Side chain replacements in a minibinder against 4-diphosphocytidyl-2-C-methyl-D-erythritol kinase

The target was 4-diphosphocytidyl-2-C-methyl-D-erythritol kinase from Mycobacterium tuberculosis.

Target sequence: MSASDGNTAELWVPTGSVTVRVPGKVNLYLAVGDRREDGYHELTTVFHAVSLVDEVTVRNADVLSLELVGEGADQLPTDERNLAWQAAELMAEHVGRAPDVSIMIDKSIPVAGGMAGGSADAAAVLVAMNSLWELNVPRRDLRMLAARLGSDVPFALHGGTALGTGRGEELATVLSRNTFHWVLAFADSGLLTSAVYNELDRLREVGDPPRLGEPGPVLAALAAGDPDQLAPLLGNEMQAAAVSLDPALARALRAGVEAGALAGIVSGSGPTCAFLCTSASSAIDVGAQLSGAGVCRTVRVATGPVPGARVVSAPTEV

Starting minibinder: MSKSIDELIEEHLAEANGDEDYKEFAMVLVKTNGPSYQEQFSKMSDEELDEFFSKLAKAWAERH

This is the structural model for those sequences.
């Protein structure tokens, strides 16, 4: 409900803001094609949204601004180098308006951790501005804007579990039953995705390491909702390259399995490790043991799949 | 194959400058990417396996 136009007193704060919750992802399966002549790699991946989320709040303002708090916030730019800033500019351009909003991000998704936290934030800004300005931009147009921002941004809108192809932006929804339980282990520092791709290419030139099989068995395990069936099928063709650049990852992967996880995998280009656990109680026990093992900076217990970017707080009409 | 994967990794440790992190890296490459890697290695001759792990150890040494 709008206030009277004649009321100049500041009554309540904050008013007129939208908050969007957006998940990080893990890759349950990541096959990476050979480097093409144009420099790109074809991907086949199974994205899985997990319950580690950023919360992005957007409100009208005189100029575009970006503030970050929480996990790794001091490592991120608060200007046009940030994808969330770019998302605000792109959304405003799409509708012919100035990007006059303030953005505040409460981060939990690790920076440069292979969980696509920056892409998640960008997706959240698109959704938040769509709601704040009551634009009613269709879902198809939001997906197109997301793809222009980055190949992982569309999945952050999508959520759940999805098969990704192309560079990861072409998504097909995957049937997934039951809740899976994860332990996420954060490394001390990030890895540049481009460096991991370059190392993968180097390793392939030297010894042509084995490739993953087809994703069909992973899809079947997800449809069954069975973590014991899924665990041996987790695979990531970037993992050896990530370990080559950060050898501590191998020790973290071993420690999680020794602690009782069914399987461990590097997420995306890393360095975050994800450990699939049999149950919620197993995840708690594995997380406690990993915290004590000295192999990672931070441990989080999570579940998946979860929804993509979604409004959790918006202005009321009354 | 007449040697275990662990024996092959150990035999090439010197080519990786004796770096124990090479062993962890090699185990990740071979064991963590699932049973398809083990099956592929089971089809290789002893010469092919030796050459593969020698190249891998040298690739490690070049970066480290």
């Amino acid at each position: 409900m709008s206030a009277s136009d004649g009321n100049t007193a500041e009554l309540w704060v904050p008013t007129g803001s939208v908050t969007v919750r957006v998940p990080g992802k893990v890759n349950l399966y990541l096959a990476v094609g050979d480097r093409r002549e144009d420099g790109y790699h074809e991907l086949t991946t199974v994205f899985h949204a997990v319950s580690l989320v950023d919360e992005v709040t957007v409100r009208n303002a005189d100029v575009l601004s970006l503030e970050l708090v929480g996990e790794g916030a001091d490592q991120l730019p608060t200007d046009e180098r940030n994808l969330a800033w770019q998302a605000a500019e792109l959304m405003a351009e799409h509708v012919g308006r100035a990007p006059d909003v303030s953005i505040m991000i409460d981060k939990s998704i690790p920076v440069a951790g292979g969980m696509a936290g920056g892409s998640a934030d960008a997706a959240a800004v698109l959704v938040a501005m769509n709601s704040l300005w009551e634009l009613n931009v269709p879902r198809r147009d939001l997906r197109m804007l997301a793809a222009r921002l980055g190949s992982d941004v569309p999945f952050a809108l999508h959520g759940g579990t999805a098969l990704g192809t192309g560079r990861g932006e072409e998504l097909a929804t995957v049937l997934s039953r039951n809740t899976f339980h994860w332990v996420l282990a954060f490394a001390d520092s990030g890895l540049l995705t481009s460096a991991v791709y370059n190392e993968l290419d180097r390793l392939r030139e030297v010894g042509d390491p084995p490739r993953l099989g087809e994703p069909g068995p992973v899809l079947a395990a997800l449809a069954a909702g069975d973590p014991d069936q899924l665990a041996p099928l987790l695979g990531n063709e970037m993992q050896a390259a990530a370990v080559s650049l950060d050898p501590a990852l191998a020790r973290a992967l071993r420690a999680g399995v020794e602690a009782g996880a069914l399987a461990g995998i590097v997420s995306g280009s890393g360095p975050t490790c994800a450990f699939l656990c049999t149950s919620a109680s197993s995840a708690i026990d594995v997380g406690a043991q990993l915290s004590g093992a000295g192999v990672c900076r931070t441990v989080r217990v999570a579940t998946g799949p979860v929804p993509g970017a979604r409004v959790v707080s918006a202005p009321t009409e009354v | 194959m007449s040697k275990s994967i662990d024996e092959l990794i150990e035999e090439h440790l010197a080519e990786a400058n004796g770096d124990e992190d090479y062993k962890e890296f090699a185990m990740v490459l071979v064991k963590t990417n699932g049973p398809s890697y083990q099956e592929q290695f089971s089809k290789m001759s002893d010469e092919e396996l030796d050459e593969f792990f020698s190249k891998l150890a040298k690739a490690w040494a070049e970066r480290h």

All structures and outcomes here were computed rather than measured, so every effect on binding is a prediction.

1. The first mutant changed binder glycine 34 to asparagine, and the modelled interface deteriorated sharply. Gly34 sat in a loop with no steady target contact, and the mutant could not be placed reliably on the target. The loop may have needed glycine's flexibility in this sequence context. The starting sequence remained the working design.

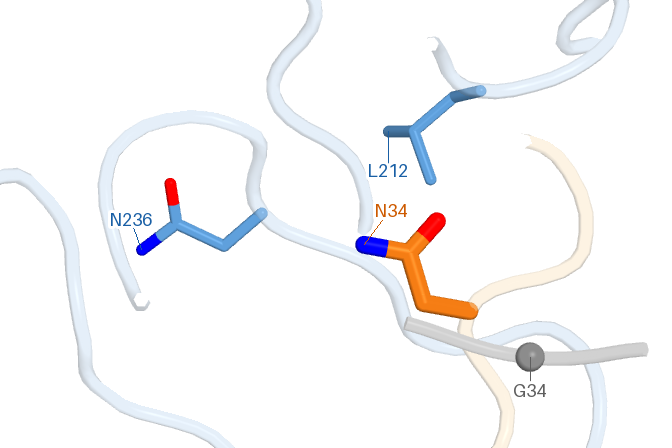
Glycine 34 to asparagine, laid onto the earlier design's pose, with the old residue in gray, the new in orange, and target Leu212 and Asn236 in blue. The close-ups each come from a single predicted structure, whose polar contacts are dashed; a bond that most other predictions lack is treated as absent in the text.

2. Changing leucine 13 to serine in the binder's first helix left the modelled interface about the same. Neither side chain made steady contact with the target, which probably explains why a small polar residue could stand in for a hydrophobic one. The replacement was not kept.

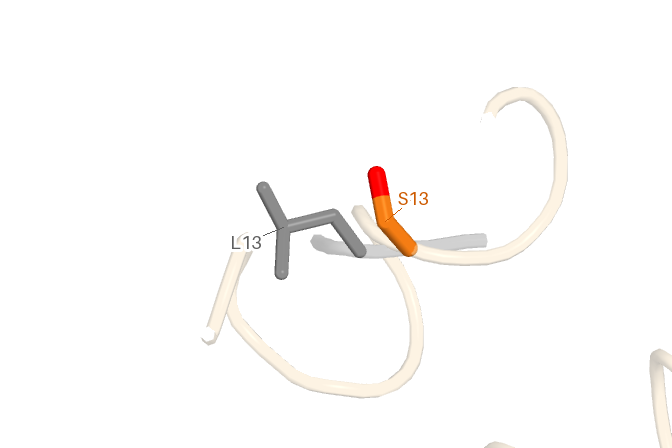
Leucine 13 to serine, with no target residue close enough to be drawn.

3. This mutant combined phenylalanine 25 to tyrosine in binder helix 2 with lysine 55 to asparagine in helix 4, and the modelled interface deteriorated. Phe25 had nestled against target Leu203, Ala240, Val243 and Ser244, while Lys55 had leaned on target Val206. No dependable binding arrangement emerged afterwards. Burying a hydroxyl in that mostly nonpolar patch may have been costly, but shortening residue 55 could also have mattered. Both were dropped.

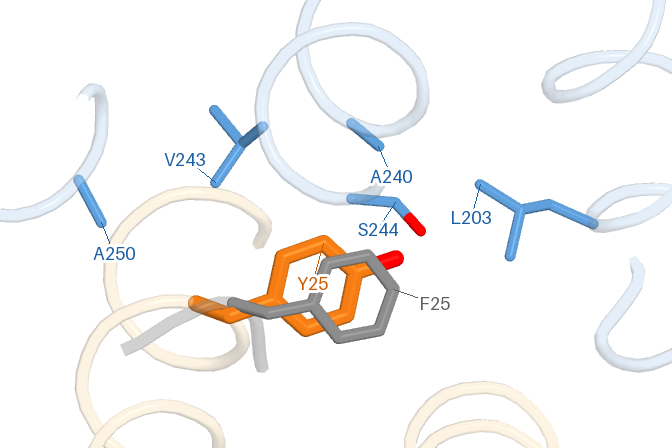
Phenylalanine 25 to tyrosine among target Leu203, Ala240, Val243, Ser244 and Ala250.

4. With glutamine 40 to tryptophan in binder helix 3, the modelled interface deteriorated severely. Gln40 had rested against Pro210 in a target loop, whereas the mutant's position on the target was uncertain. A rigid indole may have been too bulky for a spot suited to a slender, flexible side chain. Glutamine stayed.

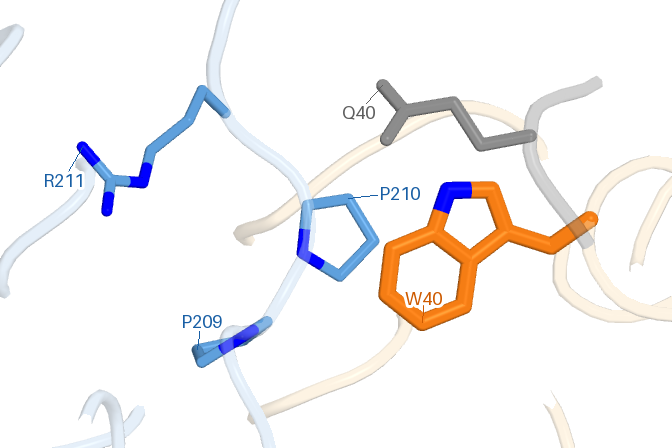
Glutamine 40 to tryptophan, overlaid on the earlier design's pose beside target Pro209, Pro210 and Arg211.

5. At the start of binder helix 3, proline 35 to lysine improved the modelled interface. Pro35 had only grazed target Pro232, but Lys35 formed a backbone-to-backbone hydrogen bond with it. Proline lacks an amide hydrogen, so the gain plausibly came from giving the binder's main chain a donor for the target carbonyl. The lysine's charge found no steady partner. Lys35 entered the working design.

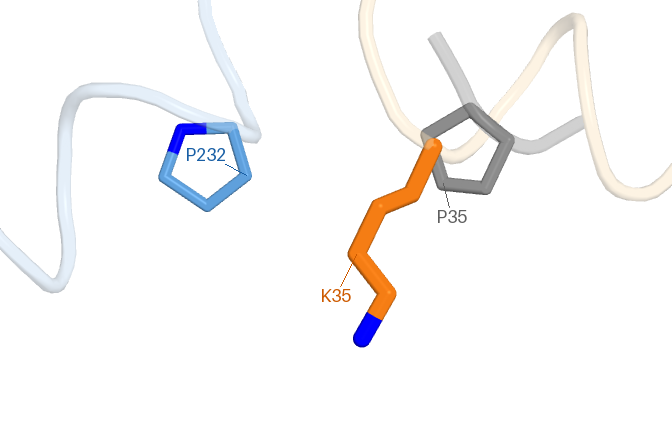
Proline 35 to lysine next to target Pro232.

6. Alanine 59 to leucine, in binder helix 4, made the modelled interface deteriorate. Ala59 had touched target Val206 and hydrogen bonded through its backbone to target Arg202. Leucine spread across target Arg202, Leu203 and Val206, but the hydrogen bond disappeared. The extra bulk perhaps disturbed the close approach that bond required, so alanine was retained.

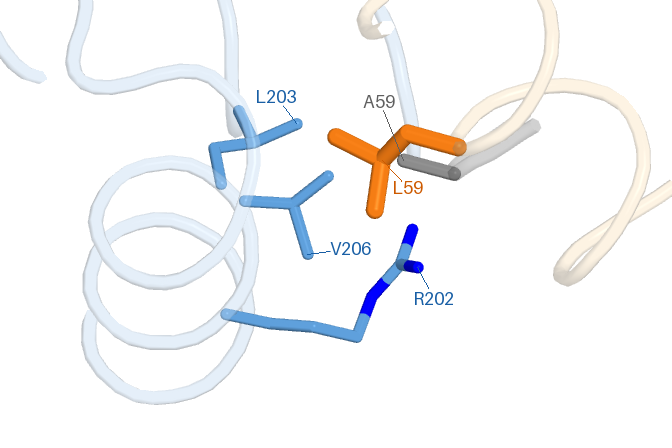
Alanine 59 to leucine facing target Arg202, Leu203 and Val206.

7. When the binder took phenylalanine 25 to tyrosine together with asparagine 33 to tyrosine, the modelled interface deteriorated greatly. Loop residue Asn33 had lain against target Asn236 and hydrogen bonded to its backbone, while Phe25 had occupied the nonpolar patch. The new complex was too uncertain to read contacts from. Both mutants containing Tyr25 had now fared poorly, though neither isolated its effect. The pair was discarded.

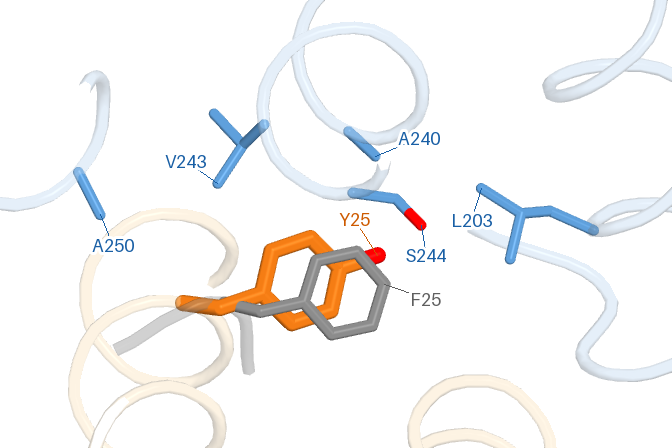
Phenylalanine 25 to tyrosine in this double mutant, with target Leu203, Ala240, Val243, Ser244 and Ala250.

8. Next came lysine 35 to phenylalanine in binder helix 3, and the modelled interface deteriorated. The backbone hydrogen bond to target Pro232 vanished, and the ring found no lasting contact. Phenylalanine also has an amide hydrogen, so removing proline was apparently not enough. A flexible, polar side chain may have helped position the main chain. The working design kept Lys35.

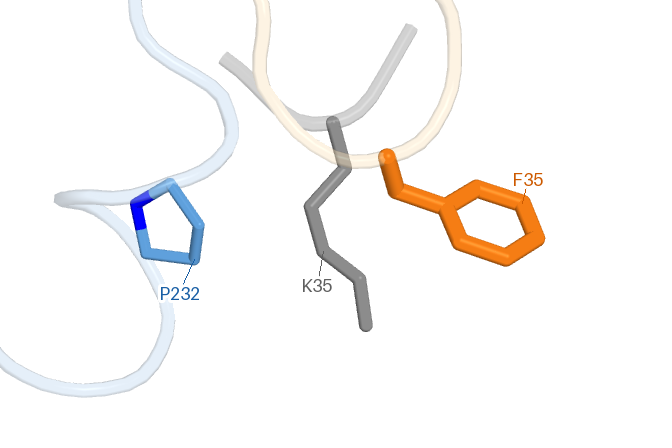
Lysine 35 to phenylalanine near target Pro232.

9. Binder glycine 34 to asparagine was tried again, now beside Lys35, and the modelled interface improved. Gly34 had merely brushed target Pro232 and Leu234, whereas Asn34 hydrogen bonded to the Leu234 backbone. The gain came despite lost hydrogen bonds from binder Thr32 to target Gln239 and from binder Asn33 to target Asn236, and lost packing of binder Phe52 against target Gly207. Only residue 35 distinguished this mutant from the first, suggesting that the rigid proline had kept the loop from accommodating asparagine. Asn34 was carried forward.

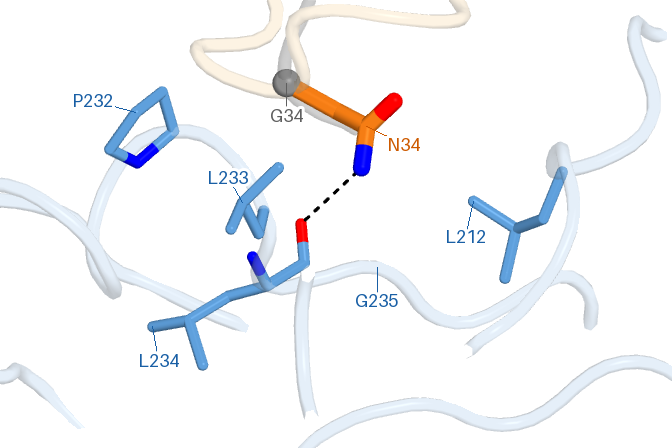
Glycine 34 to asparagine with target Leu212, Pro232, Leu233, Leu234 and Gly235.

10. After glutamine 40 to arginine in binder helix 3, the modelled interface was essentially unchanged. In the working design, Gln40 now hydrogen bonded to the backbone of target Arg211. Arginine exchanged that bond for a salt bridge with target Asp208 and contact with target Pro210. This looked like an even trade, and Gln40 remained.

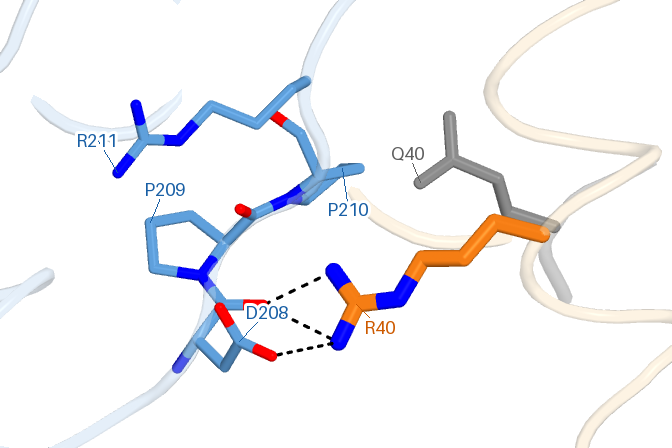
Glutamine 40 to arginine alongside target Asp208, Pro209, Pro210 and Arg211.

11. Aspartate 21 to glutamate in binder helix 2 made no appreciable difference to the modelled interface. Either acid lay against target Pro247 and formed a salt bridge with target Arg251. The flexible arginine could presumably reach a carboxylate at either length. Asp21 was left in place.

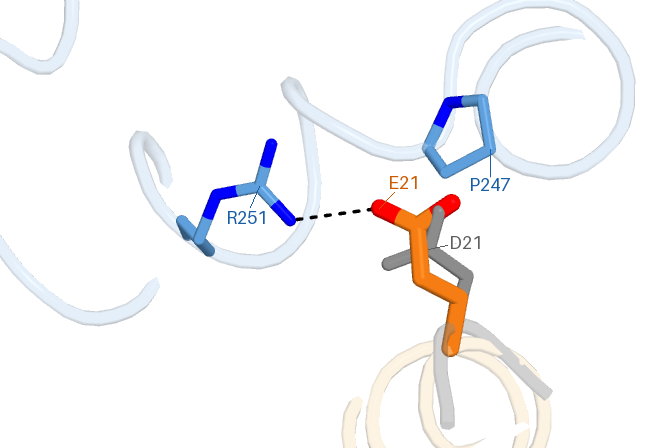
Aspartate 21 to glutamate beside target Pro247 and Arg251.

12. Pairing tyrosine 22 to phenylalanine in binder helix 2 with asparagine 33 to glutamine in the following loop improved the modelled interface. Residue 22 had no steady target contact in either form. Asn33 had by now only skimmed target Pro232 and Ala263, while the longer Gln33 settled against Ala263. Its added reach was a plausible cause, although an effect of Phe22 within the binder could not be excluded. Both joined the working design.

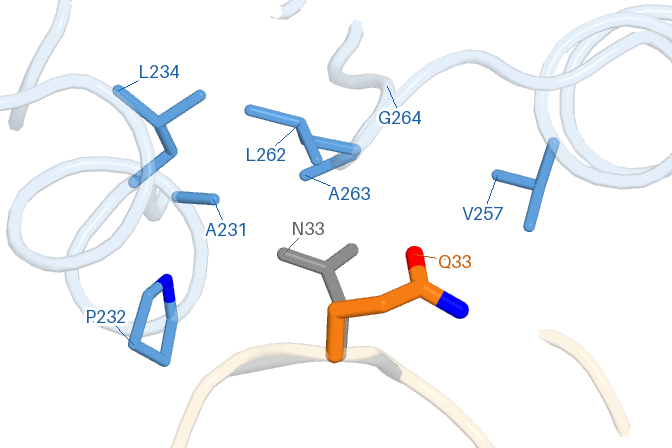
Asparagine 33 to glutamine amid target residues including Pro232, Leu234, Val257 and Ala263.

13. On changing arginine 63 to glutamine in binder helix 4, the modelled interface deteriorated. Arg63 had formed a salt bridge with target Glu199 and rested on target Leu245, though it also lay near the like charge of target Arg202. Glutamine made only glancing contacts. The salt bridge and packing seemingly outweighed any repulsion, and Arg63 stayed.

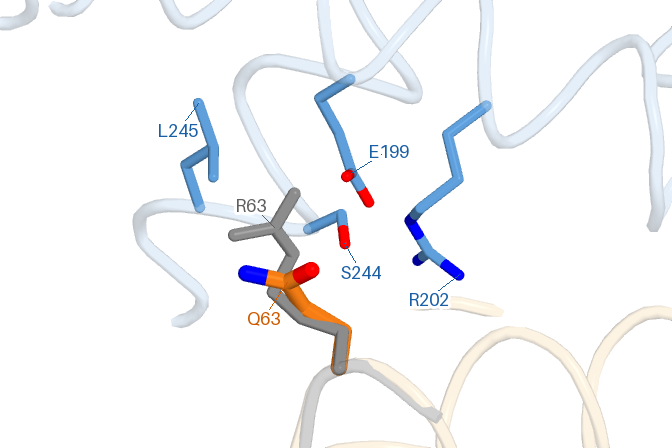
Arginine 63 to glutamine with target Glu199, Arg202, Ser244 and Leu245.

14. Asparagine 34 to aspartate in the binder loop caused the modelled interface to deteriorate markedly. Asp34 touched target Leu212 but lacked the hydrogen bond to target Leu234. Binder Lys35 also lost its bond to target Pro232, and binder Tyr37 its contact with Leu212. New packing by binder Val28, Gln33 and Gln40 did not compensate. Aspartate resembles asparagine in shape, but its charged side chain cannot donate a hydrogen bond, which probably made it a poor partner for a backbone carbonyl. Asn34 was retained.

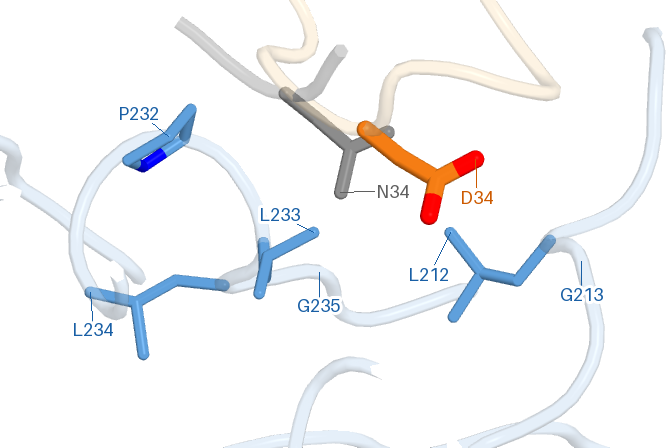
Asparagine 34 to aspartate near target Leu212, Gly213 and Pro232 through Gly235.

15. In binder helix 3, tyrosine 37 to phenylalanine made the modelled interface deteriorate steeply. Tyr37 had lain along target Pro210, Arg211 and Leu212 and hydrogen bonded to the Pro210 backbone. The mutant had no convincing placement on the target. Since only the hydroxyl was removed, its hydrogen bond likely anchored the ring against this loop. Tyrosine was kept.

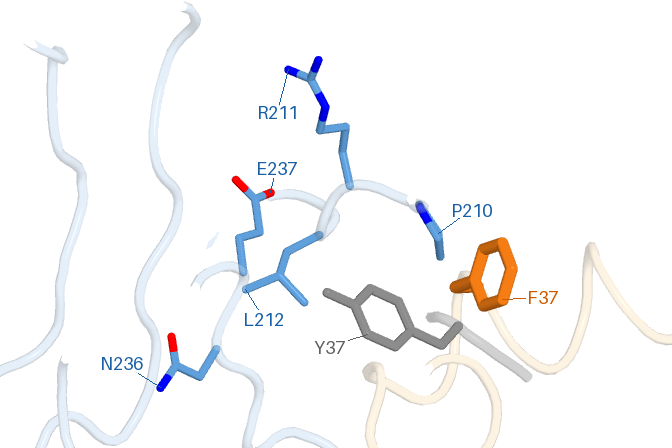
Tyrosine 37 to phenylalanine with target Pro210, Arg211, Leu212, Asn236 and Glu237.

16. Two binder loop replacements came together, glutamine 33 to valine and asparagine 34 to methionine, and the modelled interface deteriorated heavily. Gln33 had contacted target Ala263 and Asn34 had bonded to the backbone of target Leu234, but the mutant gave no trustworthy complex. Methionine's side chain cannot supply that hydrogen bond, and valine is shorter and branched, so either could have contributed. Neither was adopted.

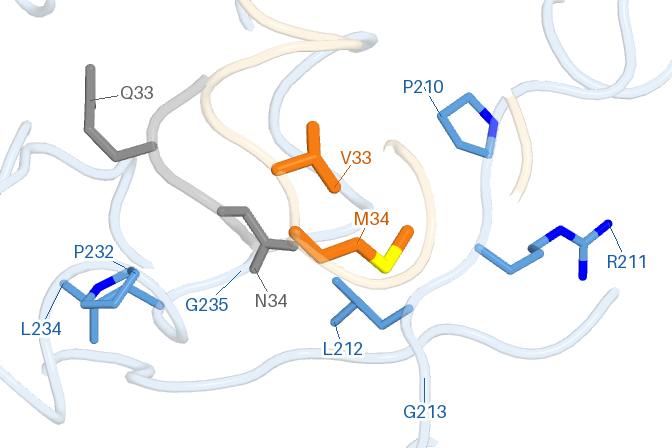
Glutamine 33 to valine and asparagine 34 to methionine near target Pro210 through Gly213, Pro232, Leu234 and Gly235.

17. With asparagine 34 to tryptophan in the binder loop and arginine 63 to tyrosine in helix 4, the modelled interface deteriorated drastically. The original residues had provided the hydrogen bond to target Leu234 and the salt bridge to target Glu199. The mutant could not be positioned with confidence. Its aromatic side chains were probably ill suited to both polar roles, though their effects could not be separated. Both were rejected.

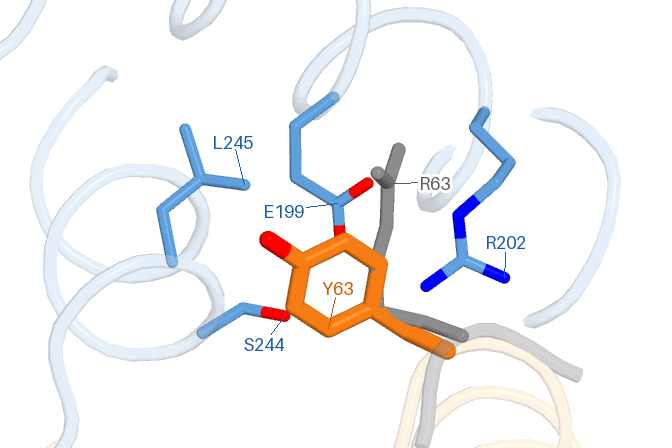
Arginine 63 to tyrosine beside target Glu199, Arg202, Ser244 and Leu245.

The best design overall was mutant 12, which carried tyrosine 22 to phenylalanine, asparagine 33 to glutamine, glycine 34 to asparagine and proline 35 to lysine. Its modelled interface was confidently predicted and greatly improved over the start.

Final minibinder: MSKSIDELIEEHLAEANGDEDFKEFAMVLVKTQNKSYQEQFSKMSDEELDEFFSKLAKAWAERH

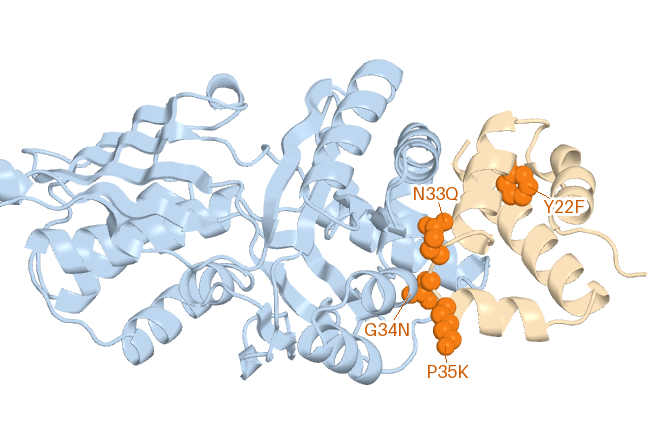
The whole final complex, with the target pale blue, the binder pale orange, and side chains that differ from the start as orange spheres.

The predictions favored a binder that hydrogen bonded to the backbone of the target's loops. Binder Asn34, Lys35, Ser36, Tyr37 and Gln40 bonded to target Leu234, Pro232, Gly213, Pro210 and Arg211, respectively. Position 34 did best with a small neutral amide, provided lysine rather than proline followed it, and position 37 needed its ring hydroxyl. Position 40 accepted flexible, polar glutamine or arginine. Binder Gln33 against target Ala263 was favored in combination with Phe22.

On the target's helices, the favored design set binder Phe25 into the patch formed by target Leu203, Ala240, Val243 and Ser244, with complementary charges around it. Either acid at binder position 21 paired with target Arg251, and binder Arg63 with target Glu199. Binder Glu24 and Glu62 paired with target Arg254 and Arg202, although neither was varied. At position 59, small alanine was preferred to leucine.

The predictions argued against aspartate at binder position 34, proline or phenylalanine at 35, phenylalanine at 37, tryptophan at 40 and glutamine at 63. Tyrosine at 25 and large hydrophobic residues at 34 also looked unfavorable, but that evidence came only from double mutants.